# Fitting a nanobody to the helices of PrtN

How does a binder cover a surface that is mostly greasy but dotted with polar groups? That is the problem posed by this site on the pyocin activator protein PrtN from Pseudoalteromonas, where helices and loops set leucines, phenylalanines and a methionine beside glutamine, serine and exposed backbone. Burying nonpolar surface pays, but burying a polar group without a partner has a cost.

Target sequence: MTANSDGSKDMYMLAEDFETQLLRLYGSPVLSGENLSTALGYSSLDAFRQAIHRKTVPVPLYTMENRRGRYAYVKDVADFLATMSHKQP

Starting nanobody: QVQLVESGGGLVQSGDSLRLSCTASGRLSDLWSMGWYRQAPGKRRELVADIFVNGLTAYADSVKGRFTISRDNTKDTVYLQMNSLKPEDTAVYYCNAMKGFDEPPYWGKGTQVTVSS

Structure prediction before any mutation:
Amino acid sequence: MTANSDGSKDMYMLAEDFETQLLRLYGSPVLSGENLSTALGYSSLDAFRQAIHRKTVPVPLYTMENRRGRYAYVKDVADFLATMSHKQP
Amino acid sequence: QVQLVESGGGLVQSGDSLRLSCTASGRLSDLWSMGWYRQAPGKRRELVADIFVNGLTAYADSVKGRFTISRDNTKDTVYLQMNSLKPEDTAVYYCNAMKGFDEPPYWGKGTQVTVSS
């Protein structure tokens, strides 16, 4: 009844830390454009746009009424980063 | 291809400080993340600290408050300042870099850190 929950707890703590940092850094609960592309590790906006087209972006993307572009919630980006950091290299 | 060269390891006493350096052969700004992992004998390699191109950082709980990761893009170098070292910090410390989340990471050869009680 141990071990498995320890790994999940570490990833959860990292995700909360990333969320806090992202909110501090960007001042918004959502990310878009170049900031989102950079946070997700794309080398260029073109690479990010191609990933959107191929539906390979690793977080949920949203559109909003009367606003252009794709958005992701900071929480979802933070969860993704925690998953990547938790994985063994 | 990116080459990573670590330096700064050594033998110190409990409570001492060390500063590790990792220099990348390419431009640091072209990397999504750089960081440090460590492996003690008989243990899995574990995250110590990461720093991302946008300035985000991550630390293992066991080093929070004692270790600080930083980067200098003008020297293409990432630093790990290790304060209040404990015998439990004894390990080979490896520099790590990633160009993107879906690409294989780059690794340095590692530098030994030994903390005597």

Residues are numbered sequentially along each chain, not by an antibody scheme. All structures and binding outcomes here are computer predictions, not measurements. Each variant is made from the best design so far and compared with it, and every edit is in the binder.

## The loops facing the target's helices

Problem: In CDR2, N54 touches target L25 and hydrogen-bonds to Y26, while L56 rests against target F18, Q21 and L22. How is binding affected by N54S with L56G?

Solution: Very negatively, in the prediction, and the edits are dropped. The variant cannot be placed reliably on the target. Both side chains shrink, probably leaving the helix uncovered, though their effects cannot be separated.

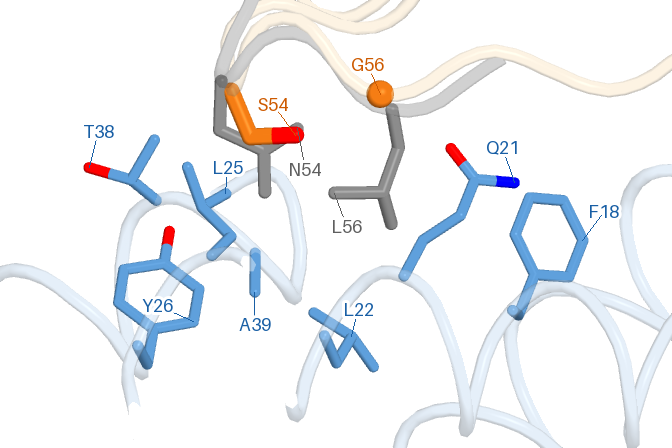
N54S and L56G laid onto the earlier design's pose, with old side chains gray, new ones orange, and target residues including F18, L22 and Y26 blue. Each close-up shows one of several predicted models, with close polar atoms joined by dashes; the description keeps to bonds found in a majority of the models.

Problem: Binder T57 hydrogen-bonds through its backbone to target Q21, and P105 in CDR3 makes no lasting contact. What is the binding outcome of T57Y with P105G?

Solution: A predicted improvement, and both edits are carried forward. Y57 keeps the backbone bond and lays its ring against Q21, while G105 stays clear of the target. Binder W32 loses its bond to the target's A39 backbone. The ring may help, but neither edit is tested alone.

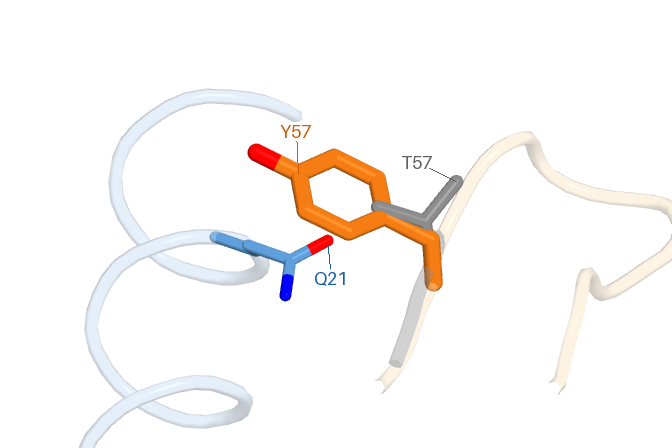
T57Y beside target Q21.

Problem: S33 in CDR1 only grazes target K87. Suppose S33L were introduced. What would happen to binding?

Solution: It would likely improve, and L33 joins the best design so far. The leucine meets target M84. Neighboring binder W32 also reaches M84 and trades its bond to the target's T38 backbone for one to A39. A nonpolar side chain probably suits the methionine and helps seat the tryptophan.

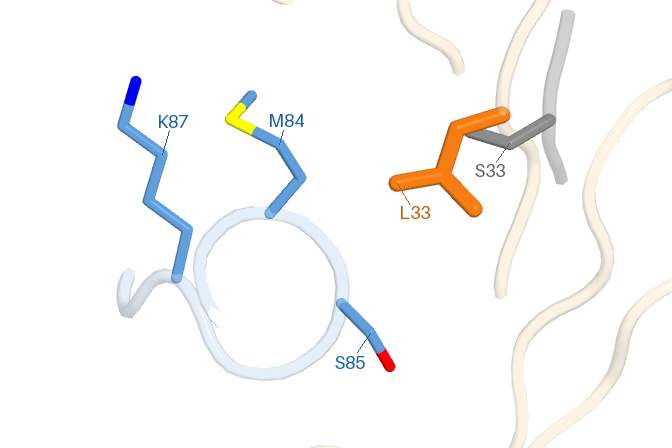
S33L with target M84, S85 and K87.

## The CDR2 surface

Problem: Binder L56 sits against target F18, Q21 and L22, and Y57 lies along Q21. Judge the L56W, Y57F variant: does binding drop?

Solution: Yes, predicted binding drops steeply, and the variant is set aside. No dependable binding arrangement emerges. Tryptophan may be too bulky for the leucine's space, although this pair alone cannot establish that.

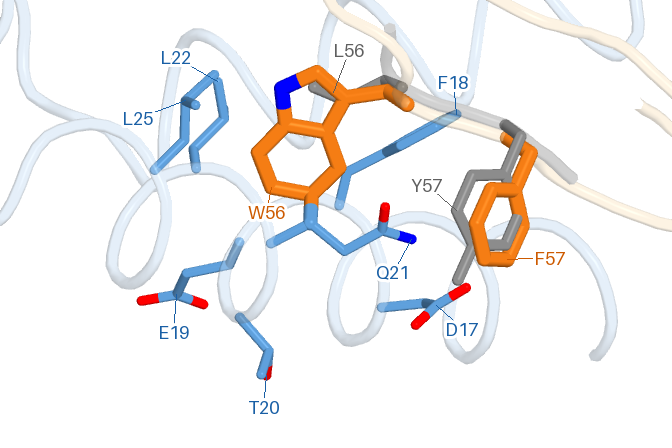
L56W and Y57F near target F18, Q21, L22 and L25.

Problem: Binder F52 now contacts target F18, L81 and S85. Is a colleague right that the F52N variant binds more poorly than the best design so far?

Solution: Yes, it is predicted to bind far more poorly, so F52 stays. The complex has no trustworthy modelled structure. A small polar amide presumably cannot replace a ring spanning nonpolar residues on separate helices.

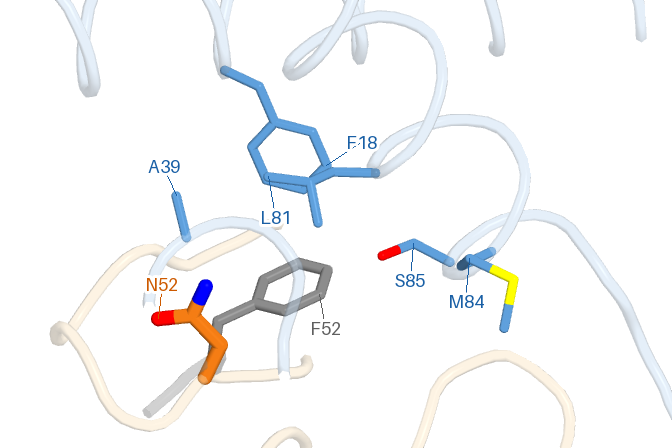
F52N among target F18, L81, M84 and S85.

Problem: Binder V53 brushes target T38, and N54 still contacts target L25 and Y26. Does the V53I, N54I variant hold onto the target as well as before?

Solution: Yes, and it is expected to hold even better, so both edits are kept. I53 still only brushes T38. I54 gives up the Y26 hydrogen bond and settles against target T38 and A39, while binder F52 gains contact with M84. Nonpolar packing at 54 is a plausible cause, though the edits come together.

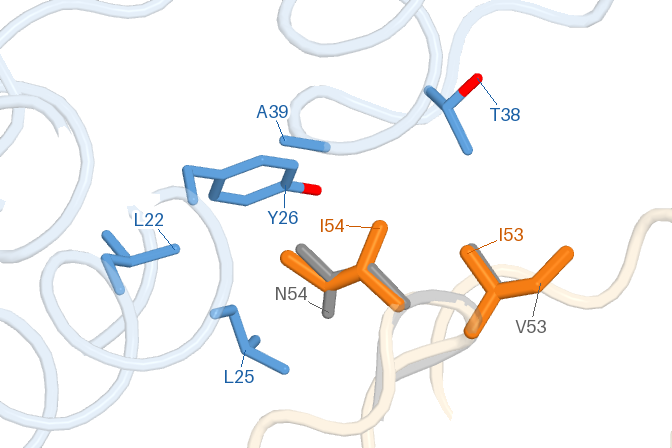
V53I and N54I near target L25, Y26, T38 and A39.

## Around target Q21 and M84

Problem: Binder W32 bonds to the target's A39 backbone and touches L40, G41, F80, L81 and M84. Binder N96 skims target Q88. How is binding affected by W32N with N96L?

Solution: Predicted binding suffers badly, and neither edit is kept. N32 only grazes target T38 and G41, while L96 rests against Q88. Binder F101 shifts from target Y42 toward L40, G41 and L81, and binder L33 and D50 lose packing contacts. Removing the large indole probably leaves a gap these adjustments cannot fill.

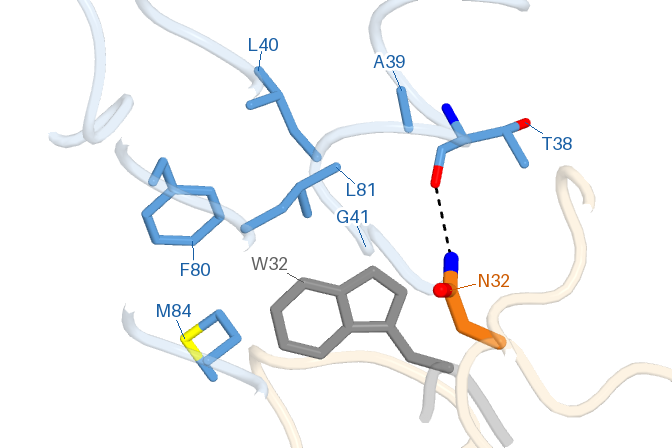
W32N with target A39, L40, F80, L81 and M84.

Problem: Binder Y57 meets target Q21 with both backbone and ring. What is the binding outcome of Y57H?

Solution: No meaningful shift is predicted, and Y57 stays. Histidine keeps the backbone bond and replaces the ring packing with a side-chain hydrogen bond to Q21, apparently an even exchange.

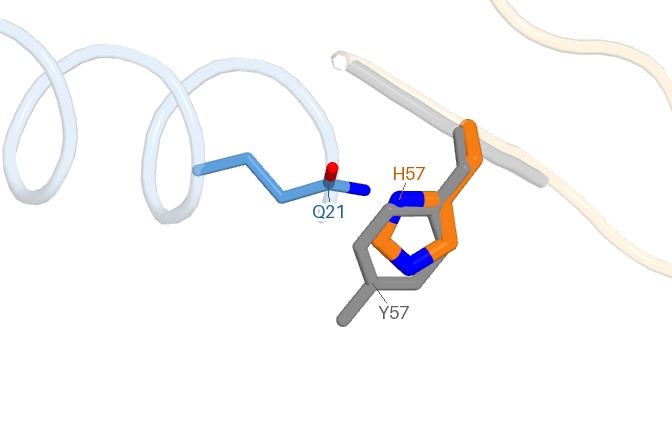
Y57H beside target Q21.

Problem: Binder D50 touches and hydrogen-bonds to target S85, and F52 lies among target F18, L81, M84 and S85. Suppose D50A and F52Y were introduced. What would happen to binding?

Solution: It would probably weaken, so both are left out. A50 hardly reaches S85. Y52 bonds to the target backbone at L81 and S85, but it and binder L33 lose M84, and binder Y37 loses Q88. The new bonds may not repay the lost contacts and the cost of burying a hydroxyl.

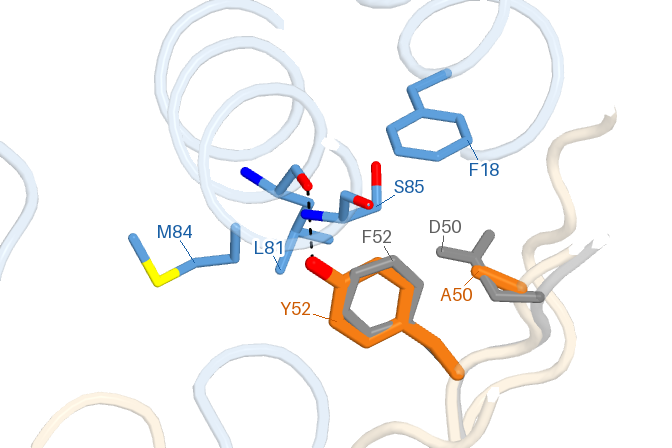
D50A and F52Y with target F18, L81, M84 and S85.

Problem: Binder Y57 lies along target Q21, and F101 in CDR3 touches target Y42, P58, F80 and M84. Judge the Y57T, F101K variant: does binding drop?

Solution: No, it holds steady in the prediction, and the best design so far is unchanged. T57 keeps only the backbone bond. K101 still touches Y42, P58 and F80 and adds a backbone-to-backbone bond with target G41, though it and binder L33 lose M84. Lysine's hydrocarbon stem may partly stand in for the ring.

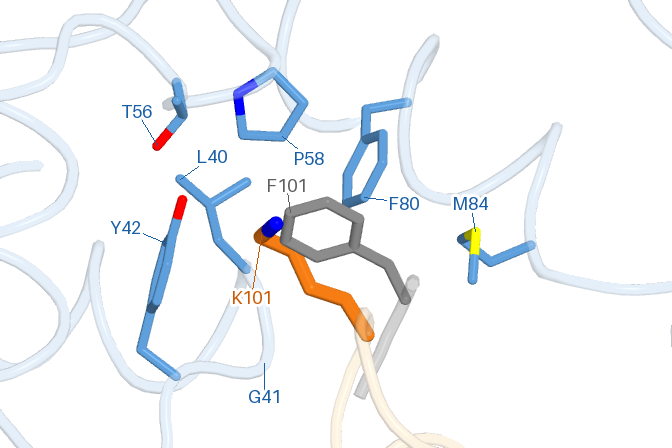
F101K with target G41, Y42, P58, F80 and M84.

Problem: Binder F52 spans target F18, L81, M84 and S85. Is it true, as a colleague thinks, that the F52L variant binds more poorly?

Solution: Yes, by a wide predicted margin, and the edit is discarded. L52 reaches only L81, although binder I54 picks up target L25. Taken with F52N, this suggests that the position needs the ring's size and shape as well as its greasiness.

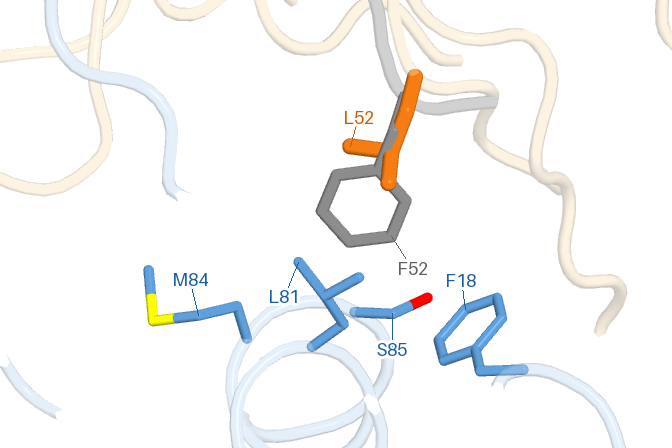
F52L among target F18, L81, M84 and S85.

## CDR2 and its CDR1 neighbor

Problem: Binder L56 nestles against target F18, Q21 and L22. Does the L56I variant hold onto the target as well as before?

Solution: Yes, about as well by prediction, and L56 is retained. Isoleucine touches the same residues, although binder L33 loses M84. Similar volume and chemistry probably make the swap tolerable.

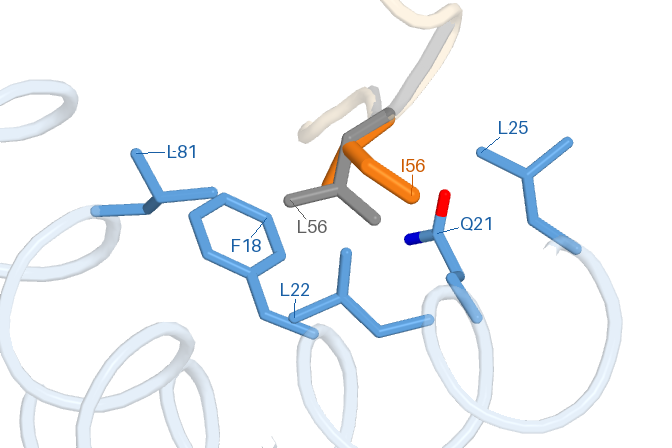
L56I with target F18, Q21 and L22.

Problem: Binder L33 touches target M84, and Y57 flanks target Q21. How is binding affected by L33S with Y57R?

Solution: Very negatively, as computed, and the edits are dropped. S33 merely grazes target K87, and R57 keeps only its backbone bond. Binder Y37 and D50 lose their packing against target Q88 and S85. Reversing the helpful S33L edit probably contributes, though arginine may add its own cost.

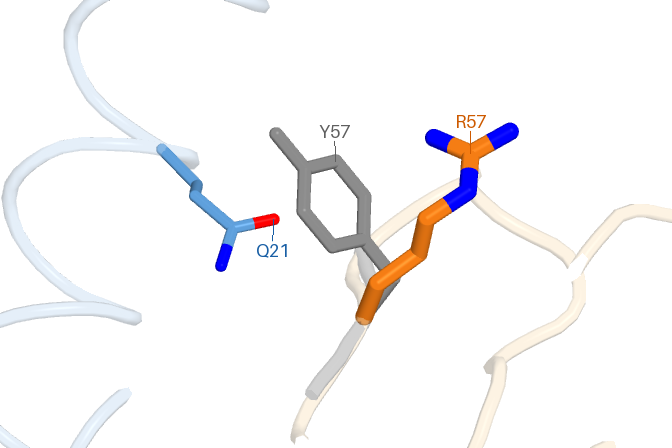
Y57R beside target Q21.

Problem: Binder Y57 has a backbone bond and a ring contact with target Q21. What is the binding outcome of Y57F alone?

Solution: No real change is predicted, and Y57 remains. Phenylalanine preserves both interactions, so the hydroxyl seems dispensable. This also points to L56W as the likely trouble in the earlier L56W, Y57F variant.

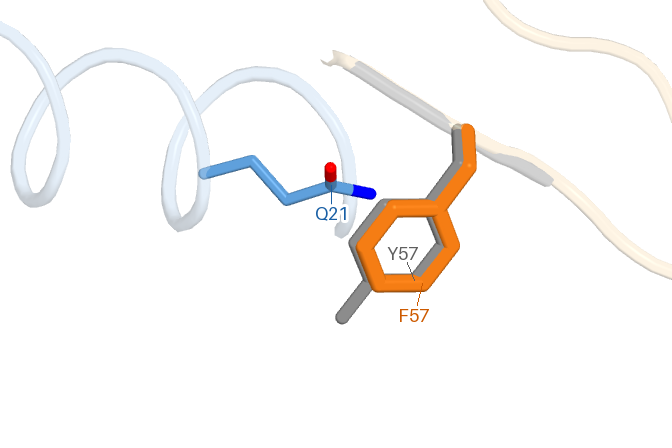
Y57F beside target Q21.

Problem: Binder L33 rests on target M84, and Y57 on target Q21. Suppose L33A and Y57Q were introduced. What would happen to binding?

Solution: It would probably weaken greatly, so neither is adopted. A33 makes no lasting contact, and Q57 keeps just the backbone bond. Binder A58 gains target L14, while binder Y37 loses Q88. A short side chain at 33 is again suspect, but again position 57 changes too.

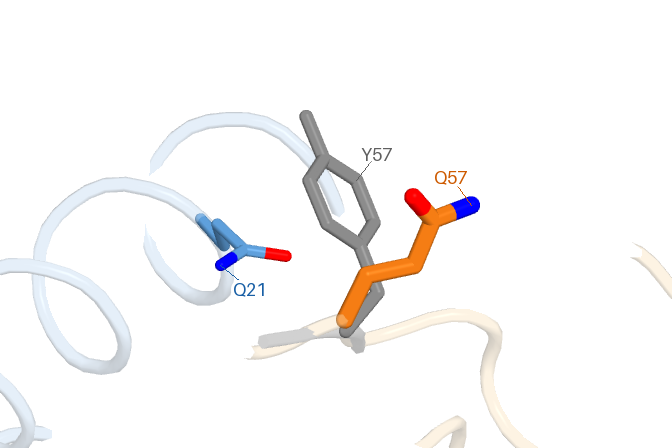
Y57Q beside target Q21.

Problem: Binder I54 lies against target T38 and A39, while M98 in CDR3 has no stable contact. Judge the I54D, M98L variant: does binding drop?

Solution: Yes, predicted binding falls sharply, and the variant is set aside. Its position on the target is left uncertain. A charge on this largely nonpolar patch is the likelier cause, though M98L could alter the loop's shape.

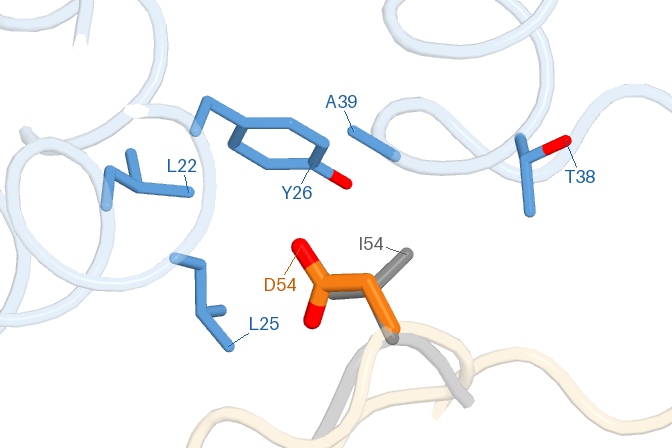
I54D laid onto the earlier design's pose, near target L25, Y26, T38 and A39.

Problem: Binder I53 skims target T38, and L56 contacts target F18, Q21 and L22. Is a colleague right to expect poorer binding from I53V with L56F?

Solution: Yes, much poorer in the prediction, and both edits are dropped. V53 still skims T38. F56 keeps the leucine's partners and adds target L25 and L81, and binder A58 reaches L14, but binder Y57 loses Q21 entirely, backbone bond included. The larger ring may wedge the loop out of place, so more contacts need not mean a better fit.

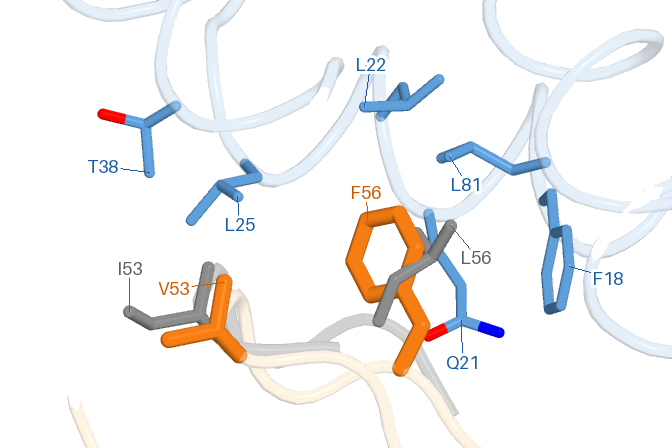
I53V and L56F with target F18, Q21, L22, L25, T38 and L81.

Problem: Binder I54 covers target T38 and A39, and Y57 borders target Q21. Does the I54G, Y57I variant hold onto the target as well as before?

Solution: No, it is predicted to hold on far less well and is not kept. G54 only brushes target L25, I57 retains just the backbone bond, and binder L33 loses M84. Glycine probably removes useful packing and loosens the loop, though Y57I may share responsibility.

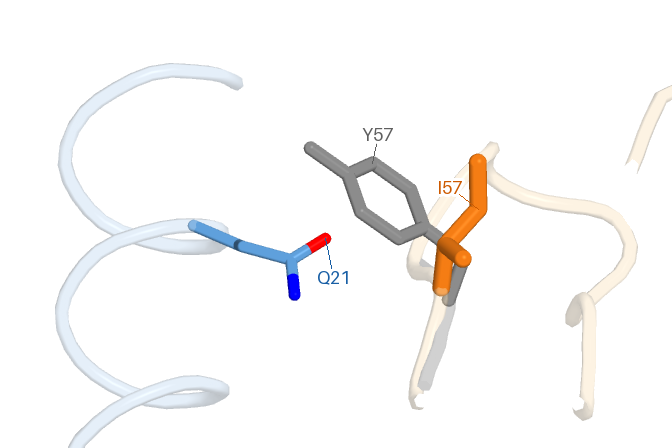
Y57I beside target Q21.

## The whole interface

The best design overall carries S33L, V53I, N54I, T57Y and P105G. It has a confidently modelled interface and is predicted to bind far better than the starting nanobody.

Final sequence: QVQLVESGGGLVQSGDSLRLSCTASGRLSDLWLMGWYRQAPGKRRELVADIFIIGLYAYADSVKGRFTISRDNTKDTVYLQMNSLKPEDTAVYYCNAMKGFDEPGYWGKGTQVTVSS

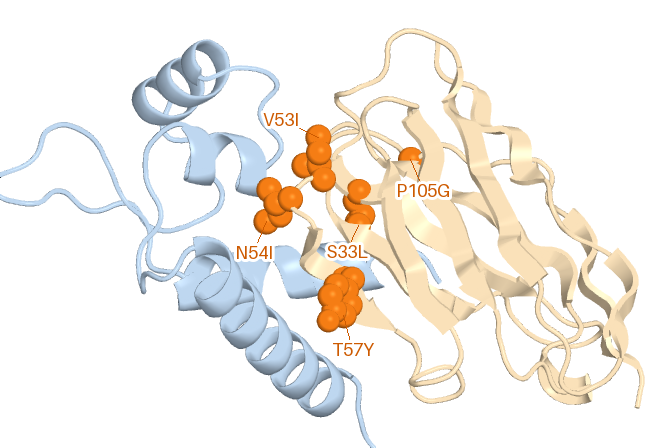
The final complex, with the target pale blue, the binder pale orange, and side chains that differ from the start as orange spheres.

The predictions favor a closely fitted nonpolar core. Binder F52, spanning target F18, L81, M84 and S85, has the clearest support, since asparagine and leucine each do much worse. Binder W32 appears to supply a large ring against target L40, F80, L81 and M84 while bonding to the A39 backbone. Beside it, leucine is favored over serine at 33, facing M84.

In CDR2, the predictions favor medium-sized aliphatic side chains: isoleucine at 54 against target T38 and A39, and leucine or isoleucine at 56 against target F18, Q21 and L22. The favored designs also keep the bonds from binder D50 to target S85 and from the backbone of binder 57 to target Q21. There is more freedom in the side chain at 57, where tyrosine, phenylalanine and histidine are comparable, and lysine at 101 is tolerated alongside Y57T.

Judging partly from paired edits, the predictions argue against shrinking binder positions 32, 33 or 52, placing glycine or a negative charge at 54, and putting either glycine or a bulky ring at 56.